# Mutating a minibinder against the DsbD N-terminal domain

The surface this binder covers is a stretch of β-strands and neighbouring loops, where aromatic, proline and cysteine side chains lie among arginines and glutamates. It belongs to a Deinococcus protein containing a thiol:disulfide interchange protein DsbD N-terminal domain, and the sequence here may be just one domain of that protein.

Target: MRPLPLLLAPLLLSAGVAGATPLTVEVRFDLHGVLVNRAAPSALTLHGPGRAPLPVRLSGPASVTHPESFGLLLPVRVTLPAAPAGELRLRGPLFVCGLRERVCRRVDLNLPVPVTAGAARVTVTDADLAPRRSLWPGR

Starting design, a minibinder of 69 residues: MKRLEVEFISEWRNGGLAKFKDDNGKERIGFIQFFDDDDDDDDEIPATIWFANDNDQIVSYDVLVKRIQ

A model of the two together, with the target as the first chain:
């Protein structure tokens, strides 16, 4: 059986009417009081309805004073073929150490990633990585 | 709670990054968080350790941590 020109005709029509607009998602980090560990098993993903979780891979130079941690986390940019039908979220664990308190902990991010005008951006801040206060005994 | 000997690569007040050997003798790197950040001088300290298994999945165990070196 031979390929027919029919395959080319549908492709041309689809390209003319596909309305799907690629979405660039940018994850930034604005961290001043905490360091994110480079070797711990961090696993951030972008999560949205109807799609598999998409990994957000951390990169950047090591801290001079704490080389097991990032000194600077570079922005991560991921392109999706189309905006999701629902809310996009940044989820997963980071392993962080606070510079002032010198305490390390796992932080489970679950941040909304707002989509505006065909773009999406989220900035992870010190507040997003702050320890959760517990007043209960043993917690 | 299983005992686990670790060598800290970087130790902070309540844990940090450490090397350890798993049940198969394989050296791994894990992130340790002690249950109590008011450390006493106990030889074995209860903690959680997180590491990535061979399938890059995060696993965790509660362990009694003993420092080596």
């Amino acid at each position: 059986m031979r390929p027919l020109p029919l395959l080319l005709a549908p492709l041309l029509l689809s390209a003319g009417v596909a309305g799907a607009t690629p979405l660039t998602v940018e994850v930034r980090f604005d961290l001043h009081g905490v360091l994110v560990n480079r070797a711990a098993p961090s696993a951030l993903t972008l999560h949205g309805p109807g799609r598999a979780p998409l990994p957000v891979r951390l990169s950047g130079p090591a801290s001079v004073t704490h080389p097991e941690s990032f000194g600077l986390l570079l922005p991560v940019r991921v392109t999706l073929p189309a905006a999701p039908a629902g809310e996009l979220r940044l989820r997963g664990p980071l392993f962080v150490c606070g510079l002032r308190e010198r305490v390390c902990r796992r932080v489970d991010l679950n941040l909304p990633v707002p989509v505006t005008a065909g773009a999406a951006r989220v900035t992870v801040t010190d507040a997003d990585l702050a320890p959760r206060r517990s007043l209960w005994p043993g917690r | 709670m299983k005992r686990l000997e670790v060598e800290f690569i970087s130790e902070w007040r309540n844990g940090g990054l450490a090397k350890f050997k798993d049940d198969n003798g394989k050296e791994r790197i894990g992130f340790i968080q002690f249950f109590d950040d008011d450390d006493d001088d106990d030889d074995e300290i209860p903690a959680t350790i997180w590491f990535a298994n061979d399938n890059d999945q995060i696993v965790s165990y509660d362990v009694l941590v003993k420092r080596i070196q």

All structures and effects on binding here are a prediction model's presumably reasonable guesses, and none is measured. Each variant is made from, and compared with, the best design so far, called the reference.

## Trp12Gln and Trp50Asp

After Trp12Gln and Trp50Asp, the binder shows a large predicted loss in affinity. In the reference, its loop residue Trp12 lies against the target's His66, Cys97, Leu99, Arg102 and Cys104, while Trp50, on the fourth strand, covers the target's Phe95 and Arg106. The variant cannot be placed reliably on the target. Smaller polar side chains probably fail to replace these broad rings, though either loss could be responsible.

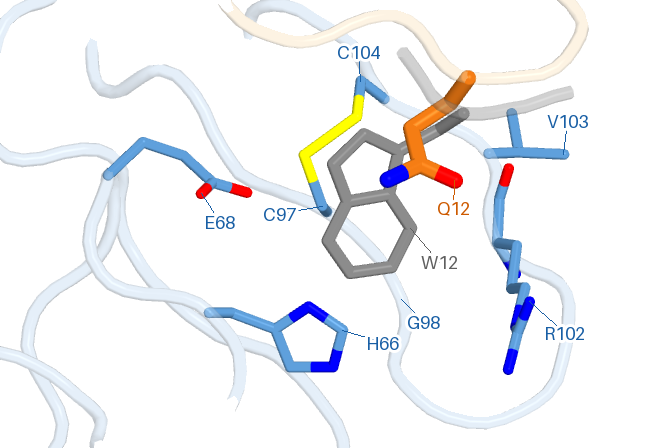
Trp12Gln near the target's His66, Cys97, Arg102 and Cys104, with the old side chain gray, the new one orange and target residues blue. These views use one predicted model apiece and draw its polar contacts as dashes; the text counts only contacts that most of the models share.

## Arg13Lys and Ala52Val

With Arg13Lys and Ala52Val, the binder is expected to bind far less strongly. Its loop residue Arg13 makes a backbone-to-backbone hydrogen bond with the target's Arg102 and rests against Arg102 and Val103. Ala52, on the fourth strand, only grazes the target's Pro41. No dependable complex emerges, so keeping the positive charge is not enough here, although the bulkier valine could equally be at fault.

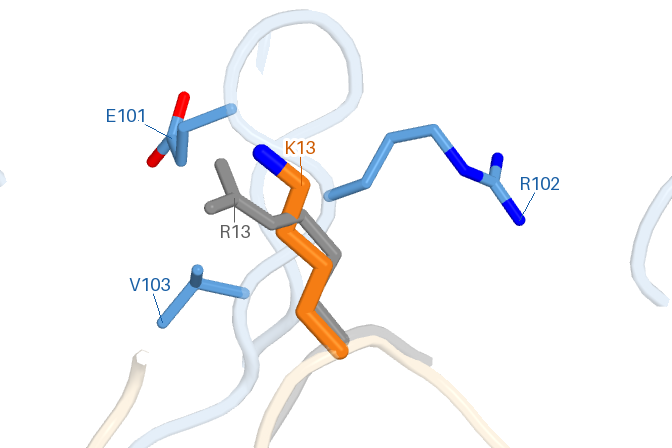
Arg13Lys beside the target's Glu101, Arg102 and Val103.

## Phe31Trp and Asp37Pro

Phe31Trp with Asp37Pro leaves the reference as much the better predicted binder. On the binder's third strand, Phe31 nestles among the target's Asn37, Ala40, Phe95, Cys97, Cys104 and Arg105, while the loop residue Asp37 brushes the target's Val103. The variant's placement is uncertain. Tryptophan may be too large for that site, or proline may distort the loop.

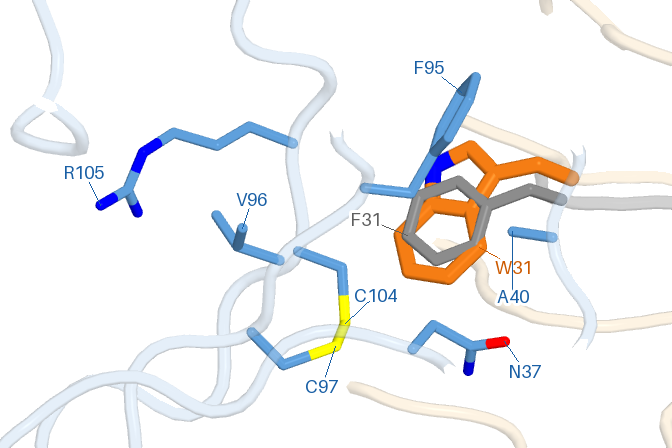
Phe31Trp among the target's Asn37, Ala40, Phe95, Cys97, Cys104 and Arg105.

## Ile29Lys

Predicted affinity following Ile29Lys turns out higher. This position on the binder's third strand just reaches the target's Ala39 with either side chain, and the binder's Leu17 loses its contact with the target's Ala40. The contacts do not explain the gain. Lys29 is carried forward in the new reference.

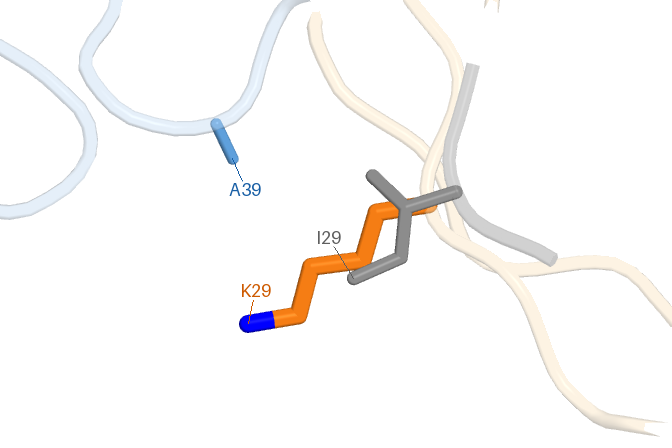
Ile29Lys next to the target's Ala39.

## Leu17Phe and Phe51Asp

After Leu17Phe and Phe51Asp, modelled affinity falls sharply. Leu17, on the binder's second strand, sits against the target's Ala39 and Glu68. Phenylalanine keeps both and adds the target's Asn37, so extra contact need not mean a better design. Position 51, on the fourth strand, skims the target's Pro41 before and after. The ring may fit poorly, or aspartate, which seldom favors strands, may weaken the binder's sheet.

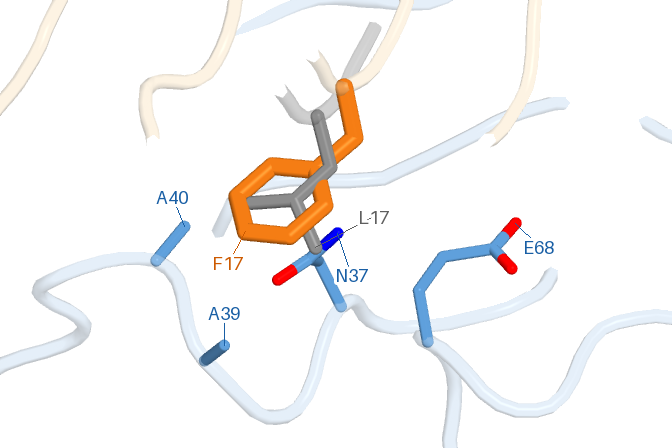
Leu17Phe near the target's Asn37, Ala39, Ala40 and Glu68.

## Arg13Ile and Leu17Gln

Given Arg13Ile and Leu17Gln, the binder is predicted to hold the target far more weakly. A short, branched side chain replaces the arginine lying on the target's Arg102 and Val103, and a polar amide replaces the leucine at the target's Ala39 and Glu68. No convincing binding mode remains. Either substitution could spoil the local fit.

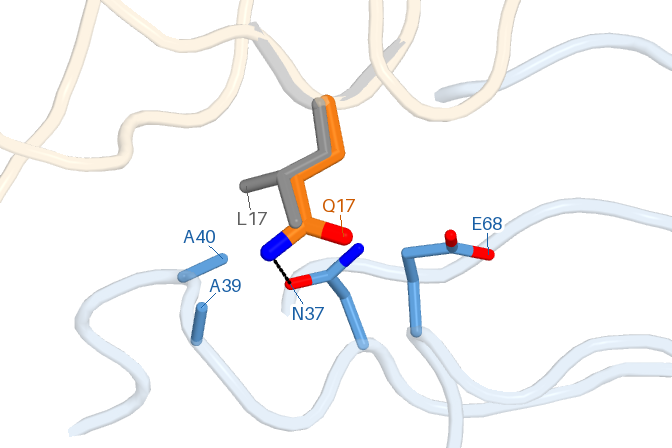
Leu17Gln near the target's Asn37, Ala39, Ala40 and Glu68.

## Leu17Val

With Leu17Val alone, the reference remains the better binder by a wide computed margin. Valine is hydrophobic too, yet the model finds no clear way to seat the variant. Being shorter and branched next to the backbone, it may fail to reach the target's Ala39 and Glu68. Considered alongside phenylalanine and glutamine, this suggests that leucine's particular shape matters.

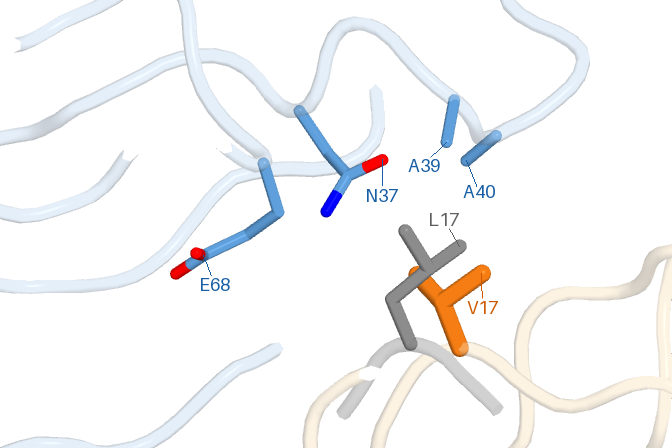
Leu17Val near the target's Asn37, Ala39, Ala40 and Glu68.

## Asn14Val

Predicted affinity following Asn14Val is much lower. In the binder's loop, Asn14 touches the target's Val103 and hydrogen-bonds to the backbone of Cys104. Valine still touches Val103, and its own backbone bonds to the target's Arg102 and Cys104.

The neighbours shift as well. The binder's Trp12 gains contact with the target's Leu35 and a hydrogen bond to Glu68, but the binder's Arg13 loses its backbone bond to Arg102 and now brings its positive charge close to that arginine. Asparagine's amide may therefore hold the loop in an arrangement that avoids this repulsion.

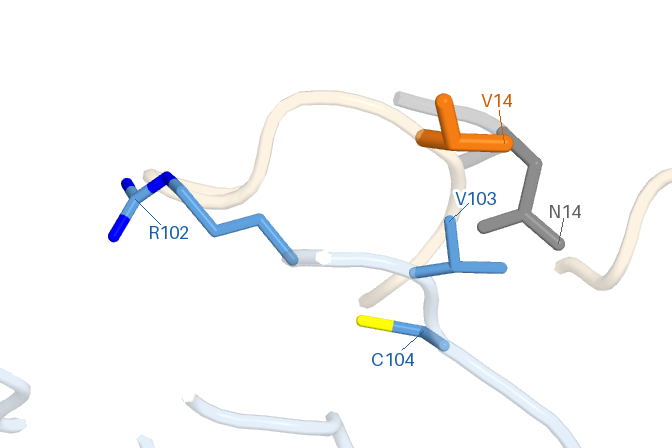
Asn14Val alongside the target's Arg102, Val103 and Cys104.

## Phe34Tyr and Phe51Trp

After Phe34Tyr and Phe51Trp, the binder shows a predicted gain in affinity. Position 34, on its third strand, has no lasting contact with the target in either form, and Trp51 grazes the target's Pro41 just as phenylalanine does. The contacts offer no explanation, and neither mutation can be credited alone. Both enter the reference.

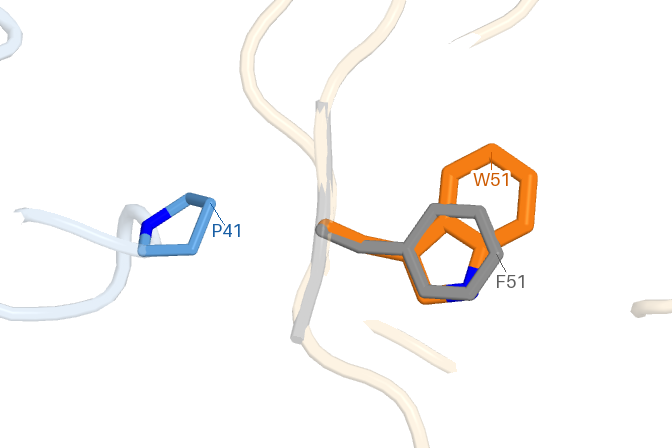
Phe51Trp beside the target's Pro41.

## Trp51Phe and Gln57Glu

With Trp51Phe and Gln57Glu, the binder is expected to bind about as strongly. Either ring at position 51 only brushes the target's Pro41, and position 57, on the binder's fifth strand, forms no persistent contact. Tryptophan thus seems dispensable, unless the glutamate offsets its loss. The reference keeps Trp51 and Gln57.

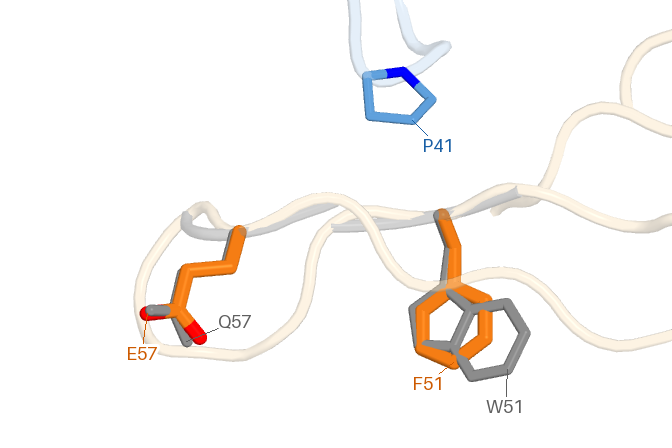
Trp51Phe and Gln57Glu, with the target's Pro41.

## Trp12Leu and Asn14Ile

Trp12Leu with Asn14Ile leaves the reference far ahead in predicted binding. Leucine offers less surface than tryptophan to the patch around the target's Cys97, Leu99 and Arg102, and isoleucine has no amide for the backbone of Cys104. The variant has no trustworthy bound position. The result agrees with the earlier substitutions at both sites, without showing which matters more.

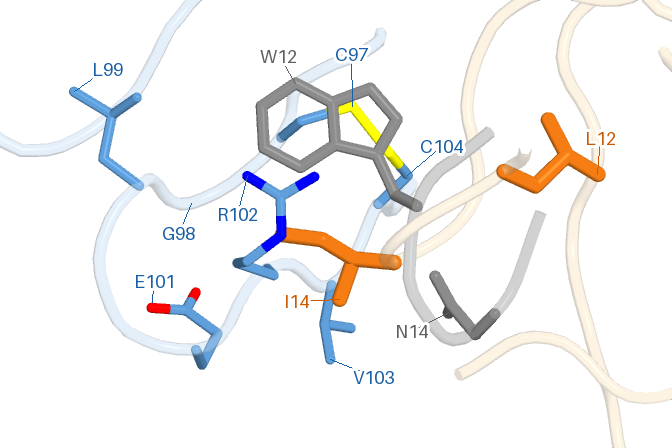
Trp12Leu and Asn14Ile laid onto the reference's pose, near the target's Cys97, Leu99, Arg102, Val103 and Cys104.

## Arg13Tyr

Computed affinity following Arg13Tyr drops steeply. Tyrosine preserves the backbone bond to the target's Arg102 and the packing against Arg102 and Val103, but the binder's Trp12 loses touch with the target's Leu99. That small change hardly accounts for so large a drop. Since the lysine and isoleucine variants also fare badly, arginine may support the loop in a way that other side chains do not.

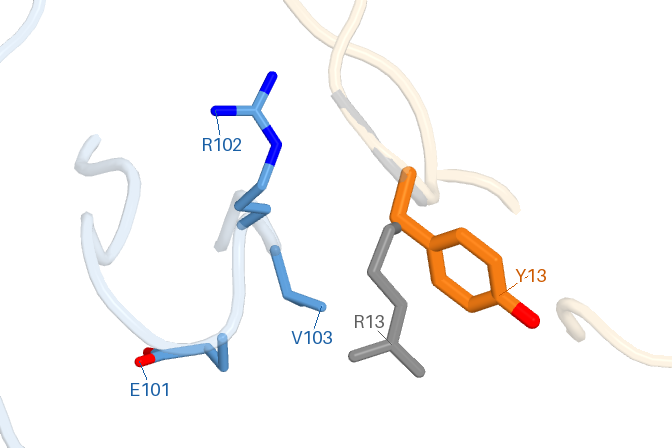
Arg13Tyr beside the target's Glu101, Arg102 and Val103.

## Ser60Glu and Tyr61Glu

After Ser60Glu and Tyr61Glu, the binder gains predicted affinity. Neither original residue, both on its fifth strand, engages the target consistently. Glu60 now forms a salt bridge with the target's Arg106, while Glu61 still has no regular partner there. Glutamate's length and negative charge suit that arginine, making the bridge a plausible cause, though Glu60 is not tested alone. Both mutations are carried forward.

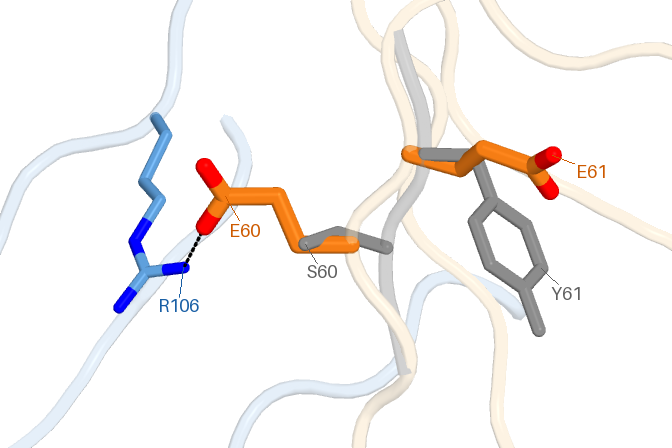
Ser60Glu and Tyr61Glu, with the target's Arg106.

## Asp36Tyr and Asn55Asp

Carrying Asp36Tyr and Asn55Asp, the binder is modelled to bind about as well as before. Both positions lie in binder loops with no sustained target contact. Tyr36 makes a glancing contact with the target's Trp136, apparently too slight to matter, and Asp55 adds none. The reference stands.

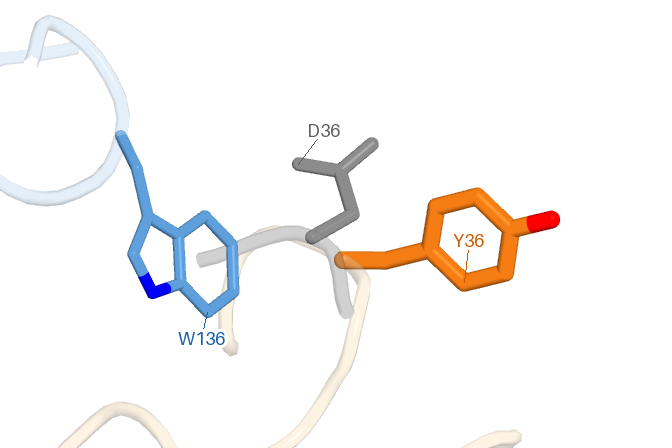
Asp36Tyr near the target's Trp136.

## Gln33Glu

With Gln33Glu, the reference is roughly matched in predicted binding. On the binder's third strand, both side chains lie against the target's Arg105 and hydrogen-bond to the backbone of Arg106. No salt bridge appears despite these arginines, so the position seems to depend on reach and hydrogen bonding more than charge. Gln33 stays.

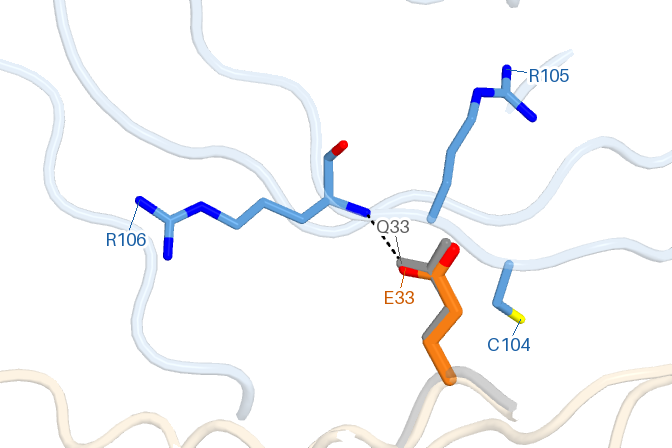
Gln33Glu alongside the target's Cys104, Arg105 and Arg106.

## Phe31His and Asp37Glu

Predicted affinity following Phe31His and Asp37Glu turns out far lower, and the complex can no longer be modelled with confidence. Lengthening the binder's Asp37, which scarcely meets the target's Val103, looks the milder change. Histidine puts a smaller, polar ring into the largely nonpolar site around the target's Phe95, Cys97 and Cys104. Phenylalanine probably fits better than histidine or tryptophan, but both variants also alter the binder's position 37.

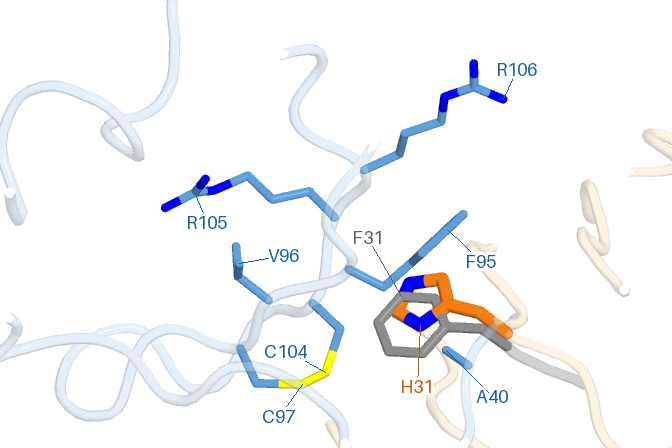
Phe31His among the target's Ala40, Phe95, Cys97, Cys104 and Arg105.

## Gln33Glu and Asp62Val

After Gln33Glu and Asp62Val, the binder shows near parity in predicted affinity. Glu33 again keeps glutamine's contacts with the target's Arg105 and Arg106. Position 62, on the binder's fifth strand, has no stable target contact as either residue, so valine appears neutral. Neither mutation is kept.

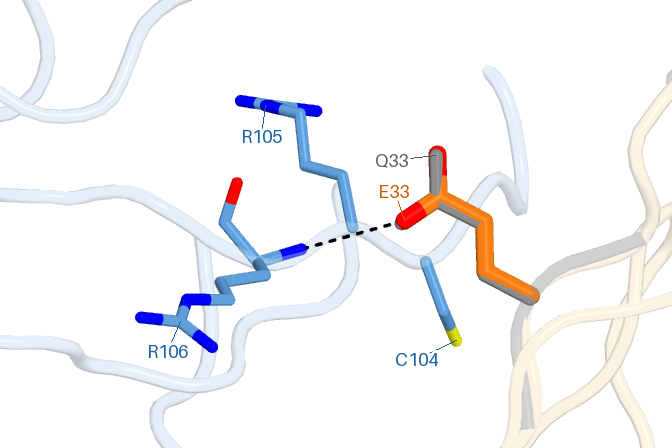
Gln33Glu near the target's Cys104, Arg105 and Arg106.

## What this target wants from a binder

The best design carries Ile29Lys, Phe34Tyr, Phe51Trp, Ser60Glu and Tyr61Glu. It is predicted to bind far better than the starting design, with a confidently modelled interface.

Final design: MKRLEVEFISEWRNGGLAKFKDDNGKERKGFIQYFDDDDDDDDEIPATIWWANDNDQIVEEDVLVKRIQ

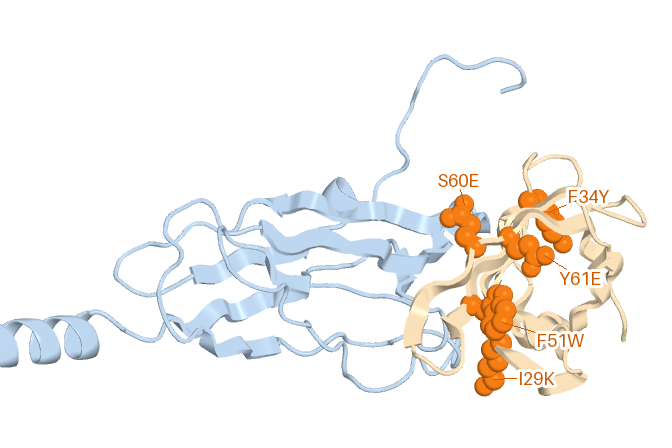
The final complex, with the target pale blue, the binder pale orange and side chains that differ from the start as orange spheres.

The predictions favor keeping the binder's contact loop intact: Trp12 as a broad ring over the target's Cys97 and Leu99, Arg13 along Arg102 and Val103, and Asn14 as a small amide bonding to the backbone of Cys104. They also favor leucine at binder position 17, against the target's Ala39 and Glu68, and aromatic cover of the target's Phe95 by Phe31 and Trp50. The evidence is most direct for positions 13, 14 and 17, each mutated alone. The binder's Ser10 bonds to the target's Glu68 and its Ile58 rests on Pro41 and Pro93, but neither is varied.

Around the target's Arg105 and Arg106, the predictions accept glutamine or glutamate at binder position 33 and favor glutamate at 60, introduced together with Glu61. The modelled gains all come from positions that start with little or no target contact, including Lys29 and the Tyr34 and Trp51 pair. They argue against shrinking or enlarging the closely packed side chains, making the hydrophobic ones polar, or replacing the amide of Asn14 with a branched hydrophobic group.